# Reading a nanobody interface, one mutation at a time

The target is PTS sugar transporter subunit IIB from Erysipelothrix sp.

Target sequence: MIKILCACASGAGSSLLMEMATKKALKSLGVSDSDMKVDHCPLGEAKGQYKQYDALLVGKNFADGSDFVKIAESGFPVLGIRNMMSKDEIAAAIDASGILK

Starting nanobody: QVQLVESGGGLVQPGGSLRLSCAASGSIANIDYMGWYRQAPGKQRELVAHIGRRGYAYYADSVKGRFTISRDNAKNTVYLQMNSLKPEDTAVYYCNEGKPKGIIYPPELVSGSGSWGQGTQVTVSS

Modelled complex:
């Protein structure tokens, strides 16, 4: 099971689109629907939840925040995405992170 | 640890093509991320393309549709096929193993690991 947490600044509509793009990215990398879990949370809640996941996706504009920098420096994969609707950008980040072996 | 050597550069007219090779001294099968970078005189080194262990490729916007990265683990070699070359593609091209450092950004921000080779010069003359 591959588990991804999307840290979001905005409302439910954009959260759905980010989750859809992330699921499409995982499918393009060969992860079946039954082997993925993609959730979202507000930016400020990521530091209390991220350990339950394999990677954290966050918009590039927010990725240099102190919480995310600390999480990444601890060795946990934090993926800074410029276009959270882009399955190709997300797929490249996931592949580069090494979480899929 | 693994040494990487770039080759295949040269002088080419606008619209021409070149294929760069990045030959490794050992196995690349365990390397999660390989990248092609370039540096023009007086400019910062920038990521051109990268390819992950699963073969997923990402390209800088300036080269999308024109460049193709590929890897051949059996030959321990990574390639960059460059088509429709432009004068602004003139640079020294380097390959390197990418390592995530802190936050993993899309390709233009992922740092290369370790030391850089001498690179291979690509010159696109008008």
């Amino acid at each position: 099971m591959i588990k991804i947490l999307c840290a979001c600044a905005s409302g439910a509509g954009s959260s759905l689109l980010m989750e859809m793009a992330t699921k499409k990215a995982l499918k393009s990398l060969g992860v079946s629907d039954s082997d993925m879990k993609v959730d979202h949370c507000p930016l400020g809640e990521a530091k209390g939840q991220y350990k339950q996941y394999d990677a954290l996706l966050v918009g590039k504009n927010f990725a240099d925040g102190s919480d995310f920098v600390k999480i990444a420096e601890s060795g946990f994969p934090v993926l800074g995405i410029r276009n959270m609707m882009s399955k190709d950008e997300i797929a490249a980040a996931i592949d580069a992170s090494g979480i899929l072996k | 640890q693994v040494q990487l050597v770039e080759s295949g550069g040269g002088l080419v007219q606008p619209g021409g093509s070149l294929r760069l090779s990045c030959a490794a001294s050992g196995s690349i099968a365990n390397i999660d991320y390989m990248g092609w970078y370039r540096q023009a005189p007086g400019k910062q080194r920038e990521l051109v393309a990268h390819i992950g262990r699963r073969g997923y490729a990402y390209y800088a916007d300036s080269v999308k549709g024109r460049f193709t990265i590929s890897r051949d683990n059996a030959k321990n070699t990574v390639y960059l096929q460059m088509n429709s070359l432009k004068p602004e593609d003139t640079a020294v091209y380097y390959c390197n193993e990418g390592k995530p450092k802190g936050i993993i950004y899309p390709p233009e921000l992922v740092s290369g690991s370790g030391s850089w080779g001498q690179g291979t010069q690509v010159t696109v003359s008008s």

Everything below, structures and outcomes alike, is computed: a model's estimate of binding, not a laboratory measurement. Residues are numbered sequentially along each chain.

## 1. G102R + I104V

Is G102R + I104V an upgrade on the starting design? Yes, a predicted upgrade, and this design becomes the incumbent.

Both positions are in CDR3. G102 only grazes the target's A72, and R102 finds no lasting partner either. I104 pairs backbone to backbone with the target's V78 and G80 and packs against L79 and S97, yet V104 shows none of those contacts steadily. Elsewhere, the binder's D32 gains a salt bridge with the target's K101, Y56 reaches S28, and I103 reaches L79. Those gains may outweigh the losses, but the contacts don't settle it, nor do they say which mutation matters.

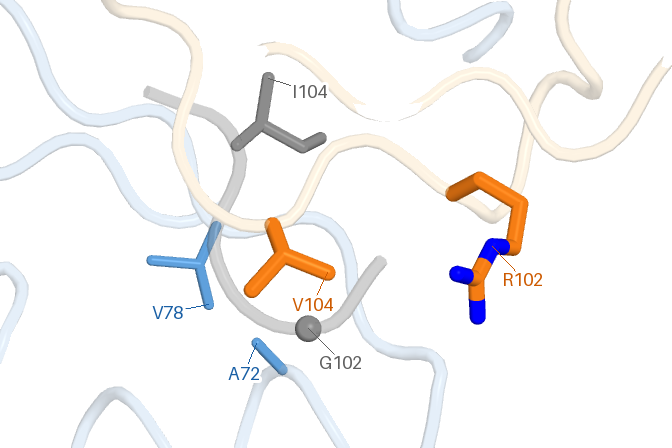
Close-up of G102R + I104V, with the old side chains gray, the new ones orange and the target's A72 and V78 blue. Each close-up shows one of several predicted models, with close polar atoms joined by dashes; the discussion ignores those that don't recur across predictions.

## 2. G52L + K101L

Any binding benefit from G52L + K101L? None. It's a large predicted liability, so the incumbent stays.

G52 is in CDR2, lightly touching the target's D95 and A96. K101, in CDR3, has no steady contact to lose. With both changed to leucine, the model can't place the binder reliably, so there are no new contacts to interpret. A bulky, greasy side chain where glycine had none may simply not fit beside D95 and A96, though K101L came along too.

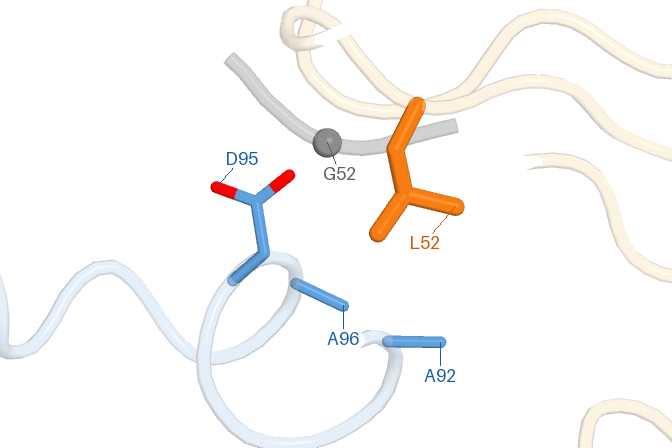
Close-up of G52L beside the target's A92, D95 and A96.

## 3. I31M + D32N + P100Y

What is the expected binding outcome of I31M + D32N + P100Y? Probably much diminished binding compared with the incumbent, which is kept.

I31 (CDR1) and P100 (CDR3) have no steady target contact, and neither do their replacements. D32, also in CDR1, packs on the target's G98 and forms a salt bridge with its K101. N32 keeps the packing but, being uncharged, can't keep the salt bridge. The binder's R54 also loses its hydrogen bond to the backbone of the target's L100. These losses may contribute, but they hardly account for so large a drop, and the three mutations aren't separated.

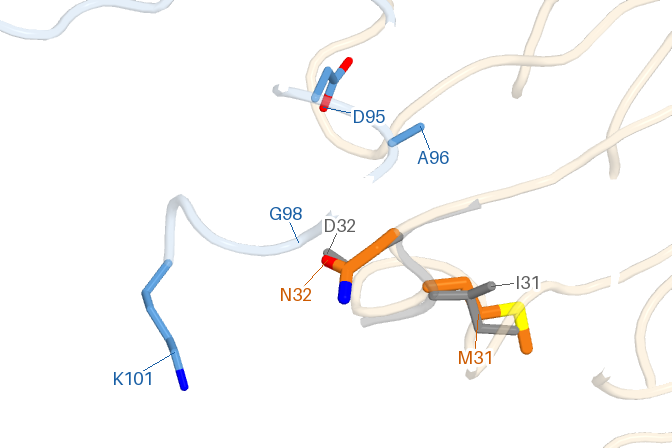
Close-up of I31M and D32N near the target's D95, A96, G98 and K101.

## 4. G55A + Y56N

If we make G55A + Y56N, do we lose affinity? No, predicted affinity is about the same. With no gain either, the incumbent stays.

Both residues are in CDR2, and both offer their backbone to the target's D95 in a hydrogen bond that survives the change. What shrinks is the side-chain contact: Y56 covers S28, L29, A91, A92 and D95, with a hydrogen bond to the backbone of S28, while N56 touches only A91 and D95. Perhaps much of the tyrosine's broad contact is dispensable as long as the backbone bonds hold.

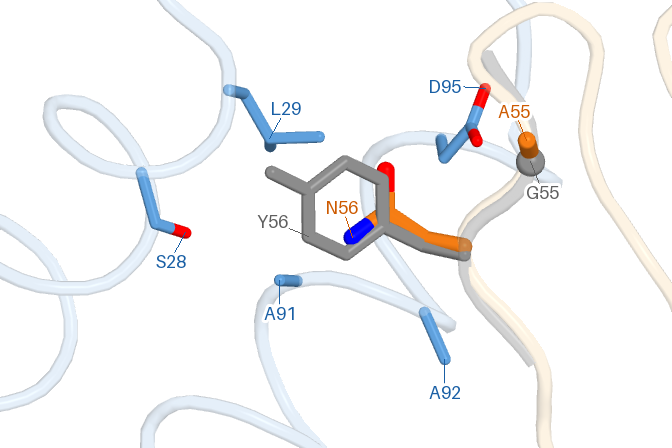
Close-up of G55A and Y56N against the target's S28, L29, A91, A92 and D95.

## 5. D32N + Y58H

Hypothetically, would D32N + Y58H make this binder worse at binding the target or better? Worse, the model predicts, and the incumbent remains.

In CDR1, N32 still packs on the target's G98 but gives up the salt bridge with K101. In CDR2, Y58 packs on the target's E89, whereas H58 only brushes E89 and A92. Losing a charge pair and some aromatic contact together could plausibly weaken the interface, but this design can't say which loss counts more.

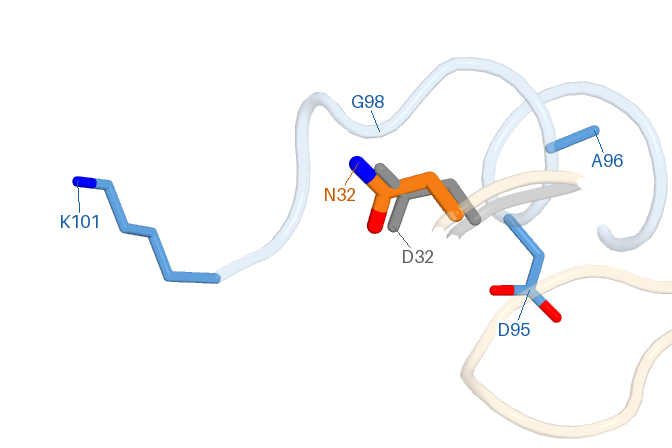
Close-up of D32N near the target's D95, A96, G98 and K101.

## 6. G52A + V104F

Is binding to the target worse or better with G52A + V104F? Far worse, by prediction, so the incumbent holds its place.

Alanine is the smallest step up from glycine at position 52, which grazes the target's D95 and A96. In CDR3, phenylalanine is much larger than the valine it replaces, which had no steady contact of its own. The model finds no dependable arrangement for the pair. Added bulk at either site could be responsible, and without a trustworthy structure the contacts can't decide.

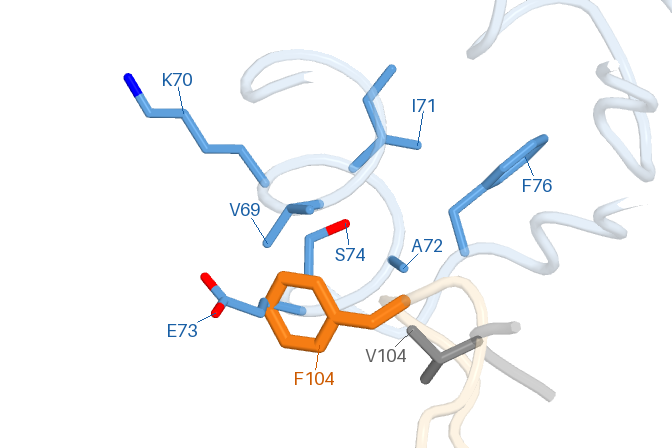
Close-up of V104F, laid onto the earlier design's pose, near the target's V69, A72 and F76.

## 7. G52N + G55S

Is G52N + G55S an upgrade? No, a steep predicted downgrade, and the incumbent is unchanged.

Here both CDR2 glycines gain small polar side chains. G52 sits lightly against the target's D95 and A96, and G55 gives D95 a backbone hydrogen bond. The modelled binding mode is lost, so we can't see whether that bond persists. Polarity doesn't rescue position 52 in this pairing, which suggests that having any side chain there may be the difficulty, not just a greasy one.

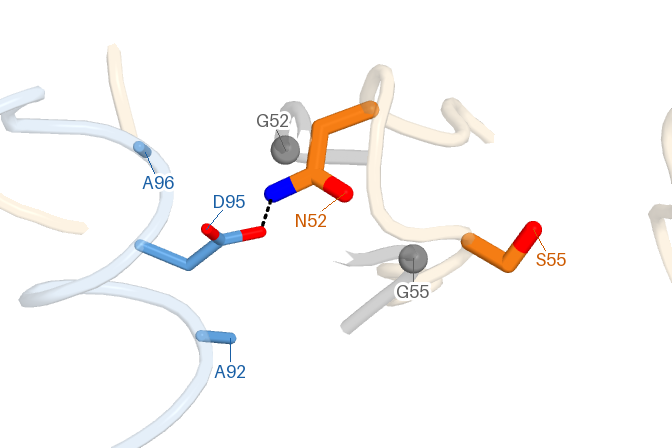
Close-up of G52N and G55S beside the target's A92, D95 and A96.

## 8. G55S + Y105W

Any binding benefit from G55S + Y105W? None. It's a predicted liability, and the incumbent stays.

This one is instructive, because the contacts look richer. S55 keeps its backbone hydrogen bond to the target's D95. In CDR3, Y105 barely reaches the target's K60, while W105 packs on K60, G80, I81, R82 and E89 and adds a hydrogen bond to E89. Nothing in this list explains the weaker prediction. More contact is not automatically better binding.

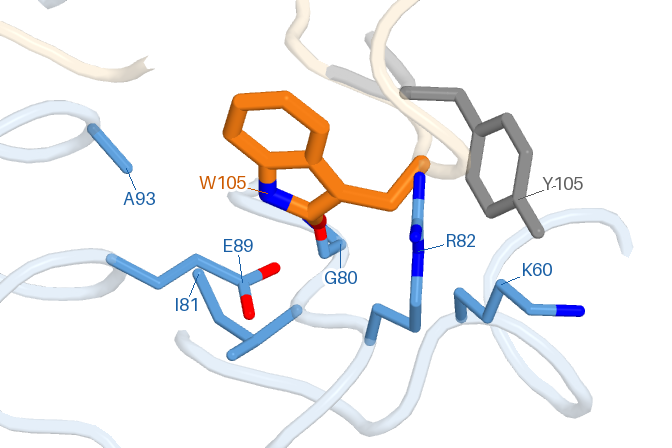
Close-up of Y105W, with the old binder laid onto the new pose, near the target's K60, G80, I81, R82 and E89.

## 9. G52P + Y58T

What is the expected binding outcome of G52P + Y58T? Probably severely diminished binding, so the incumbent is retained.

Proline is rigid where glycine is flexible, and G52 lies close to the target's D95 and A96. Threonine, meanwhile, removes the aromatic ring that Y58 packs on the target's E89. The model no longer offers a believable complex. A stiffened CDR2 is one possible reason and the lost ring another, and the two aren't separated.

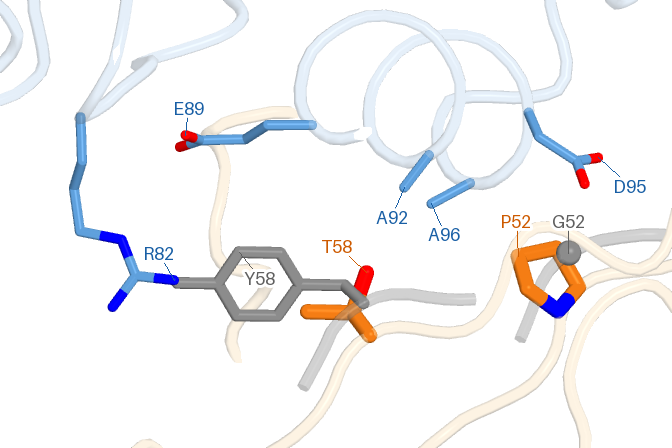
Close-up of G52P and Y58T near the target's R82, E89, A92, D95 and A96.

## 10. G52R + G55A

If we make G52R + G55A, do we lose affinity? Yes, predicted affinity falls sharply, and the incumbent stands.

Arginine's positive charge might seem a good match for the target's acidic D95, which G52 lightly touches. Yet the predicted complex falls apart. G55A appeared earlier, beside Y56N, without harm, so suspicion leans toward G52R: its size may cost more than its charge could return.

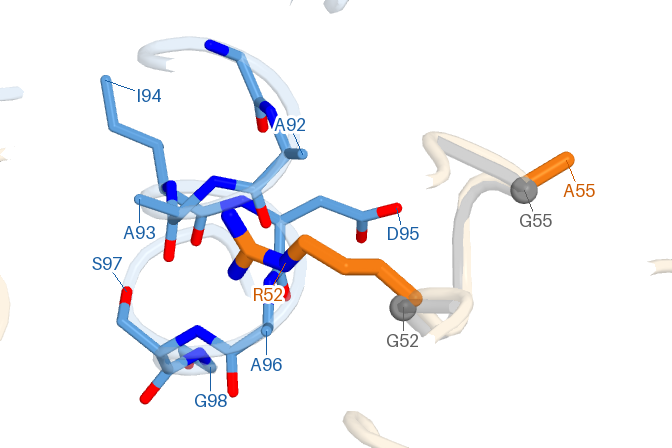
Close-up of G52R and G55A, laid onto the earlier design's pose, near the target's A92, D95 and A96.

## 11. Y56H + Y105W

Hypothetically, would Y56H + Y105W make this binder worse at binding the target or better? Worse, according to the model, leaving the incumbent in place.

H56 preserves most of what Y56 does: packing on the target's L29, A91, A92 and D95, a hydrogen bond to S28, and the backbone bond to D95. W105 packs on L79, G80, A92, A93 and A96, a different set from its earlier appearance, while the binder's I103 loses its contact with A96. The large tryptophan may be crowding its neighbor, though Y56H can't be cleared.

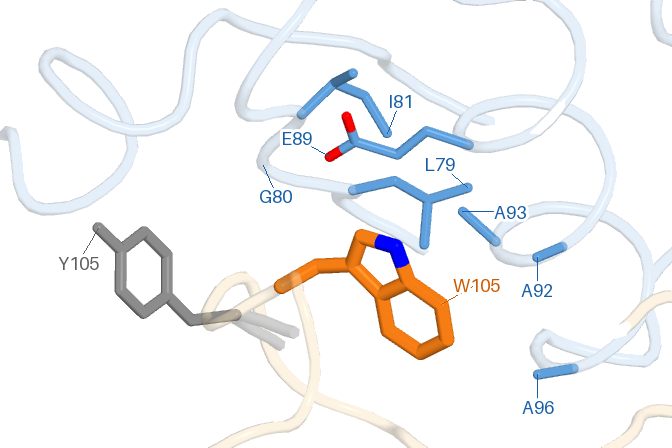
Close-up of Y105W near the target's L79, G80, A92, A93 and A96.

## 12. D32T + Y56S

Is binding to the target worse or better with D32T + Y56S? Better, by prediction, and this design becomes the new incumbent.

T32 keeps its packing on the target's G98 but not the salt bridge with K101. S56 drops S28, L29 and A92, holding A91, D95 and the backbone bond to D95. In exchange, the binder's R54 moves its hydrogen bond from the backbone of the target's L100 to that of K101, and the binder's own K101 packs on G75 and pairs backbone to backbone with V78. Small polar side chains may allow this rearrangement, though the two mutations share the credit.

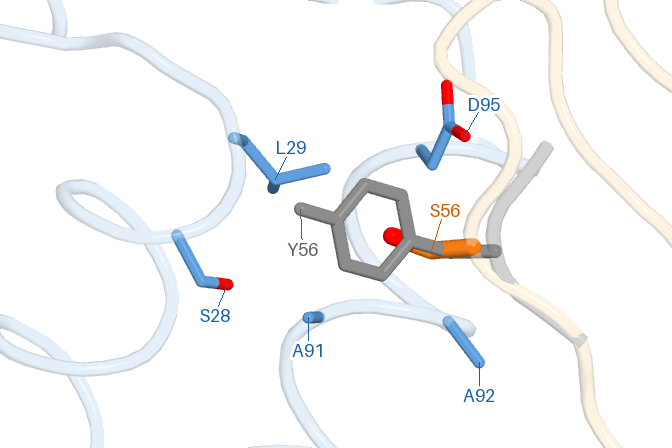
Close-up of Y56S near the target's S28, L29, A91, A92 and D95.

## 13. Y33V + S56N

Is Y33V + S56N an upgrade? No, a predicted downgrade, and the incumbent stays.

At the mutated sites, contact actually grows. V33, in CDR1, packs on the target's A96, which Y33 barely met, and N56 adds A92 to the contacts of S56. The losses lie elsewhere in the binder: T32 leaves G98, V104 leaves G80, and Y105 loses a hydrogen bond to the backbone of A93. Those scattered losses may outweigh the local gains.

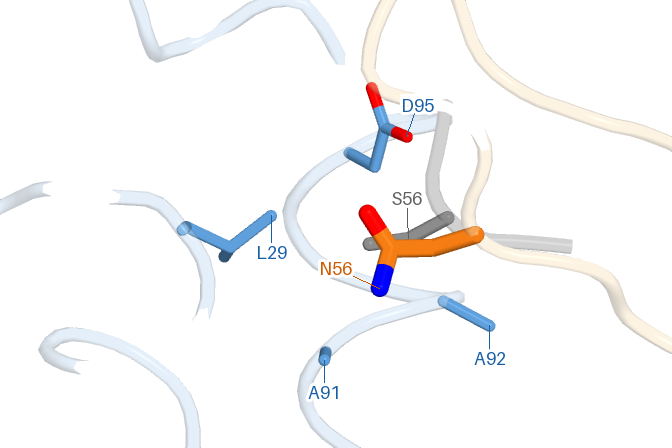
Close-up of S56N near the target's L29, A91, A92 and D95.

## 14. G52L + P100Y

Any binding benefit from G52L + P100Y? None. It's a major predicted liability, and the incumbent is kept.

G52 again lies lightly on the target's D95 and A96, and P100 in CDR3 brushes A96 and S97. Both replacements are larger, and the model can't commit to a binding arrangement. Crowding near A96 is a reasonable suspicion, but not one the missing contacts can confirm.

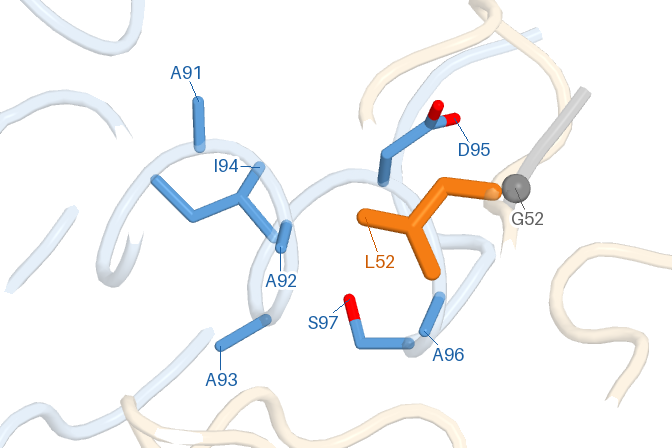
Close-up of G52L, laid onto the earlier design's pose, near the target's A92, D95 and A96.

## 15. G55K + R102G + V110P

What is the expected binding outcome of G55K + R102G + V110P? Probably improved binding, and this design takes over as the incumbent.

K55 keeps the backbone hydrogen bond to the target's D95, and its positive charge may suit that acidic neighborhood. R102 gives up a salt bridge with D64, a hydrogen bond to the backbone of A63 and packing on A72; G102 merely grazes A72 and V78. Position 110 touches nothing before or after. Meanwhile T32 gains a hydrogen bond to the backbone of A96, Y58 packs on A92, and P100 packs on S97. No single mutation can claim the gain.

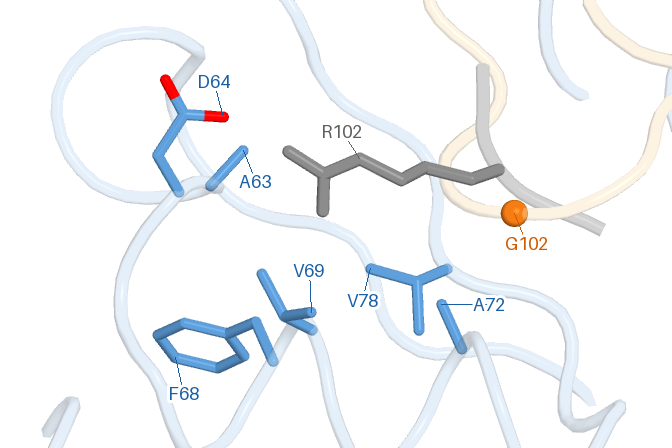
Close-up of R102G near the target's A63, D64, A72 and V78.

## 16. G52Q + S56P + Y105I

If we make G52Q + S56P + Y105I, do we lose affinity? Yes, a great deal is predicted to go, and the incumbent remains.

G52 grazes the target's D95; S56 packs on A91 and D95 and bonds to D95 through its backbone; Y105 packs on K60, G80 and R82. Changing all three leaves no credible modelled interface. Proline lacks the backbone hydrogen that an ordinary residue can donate, and isoleucine lacks tyrosine's ring, so each mutation offers a possible reason.

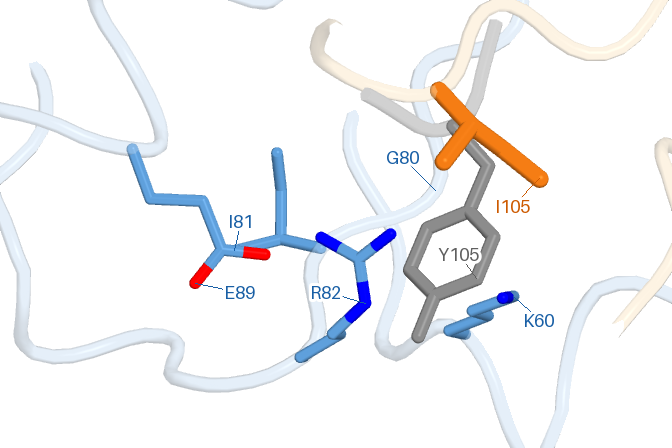
Close-up of Y105I near the target's K60, G80, I81, R82 and E89.

## The best design

The overall best is the design from G55K + R102G + V110P, predicted to bind far better than the start. It differs from the start by D32T, G55K, Y56S, I104V and V110P.

Final sequence: QVQLVESGGGLVQPGGSLRLSCAASGSIANITYMGWYRQAPGKQRELVAHIGRRKSAYYADSVKGRFTISRDNAKNTVYLQMNSLKPEDTAVYYCNEGKPKGIVYPPELPSGSGSWGQGTQVTVSS

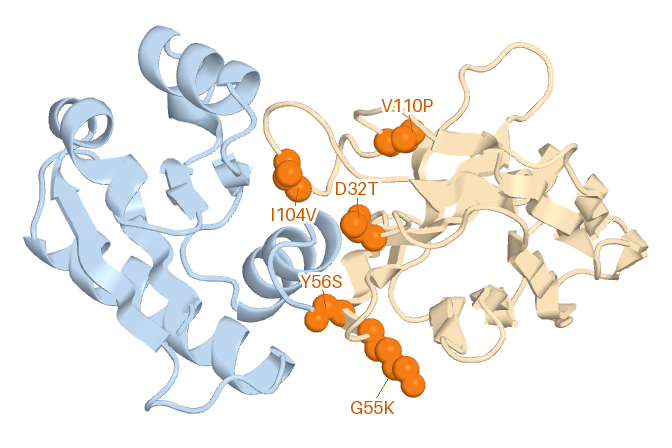
The whole final complex, with the target pale blue, the binder pale orange and the side chains that differ from the start shown as orange spheres.

## What this target wants from a binder

The predictions favor a CDR2 that stays close to the target's D95. Keep G52 as glycine: every design that replaced it, whether with something small, large, polar, charged or rigid, was predicted far worse, though always alongside other mutations. Position 55 seems more tolerant, with lysine in the best design. At 56, a small serine appears sufficient, provided the backbone bond to D95 remains. R54 contributes packing on L29, D95 and L100, and Y58 is best left aromatic, since its histidine and threonine versions both came in weaker designs.

In CDR1, threonine at 32 is favored over asparagine, but only in combinations, and Y33 looks worth keeping. In CDR3, greasy I103 and V104 meet A63, V78 and L79, with V104 also pairing backbone to backbone with V78 and G80. Y105 suits the surface around K60, G80 and R82; both tryptophan designs were predicted weaker despite added contacts. Above all, avoid bulk beside D95 and A96, and don't take a longer list of contacts as proof of better binding.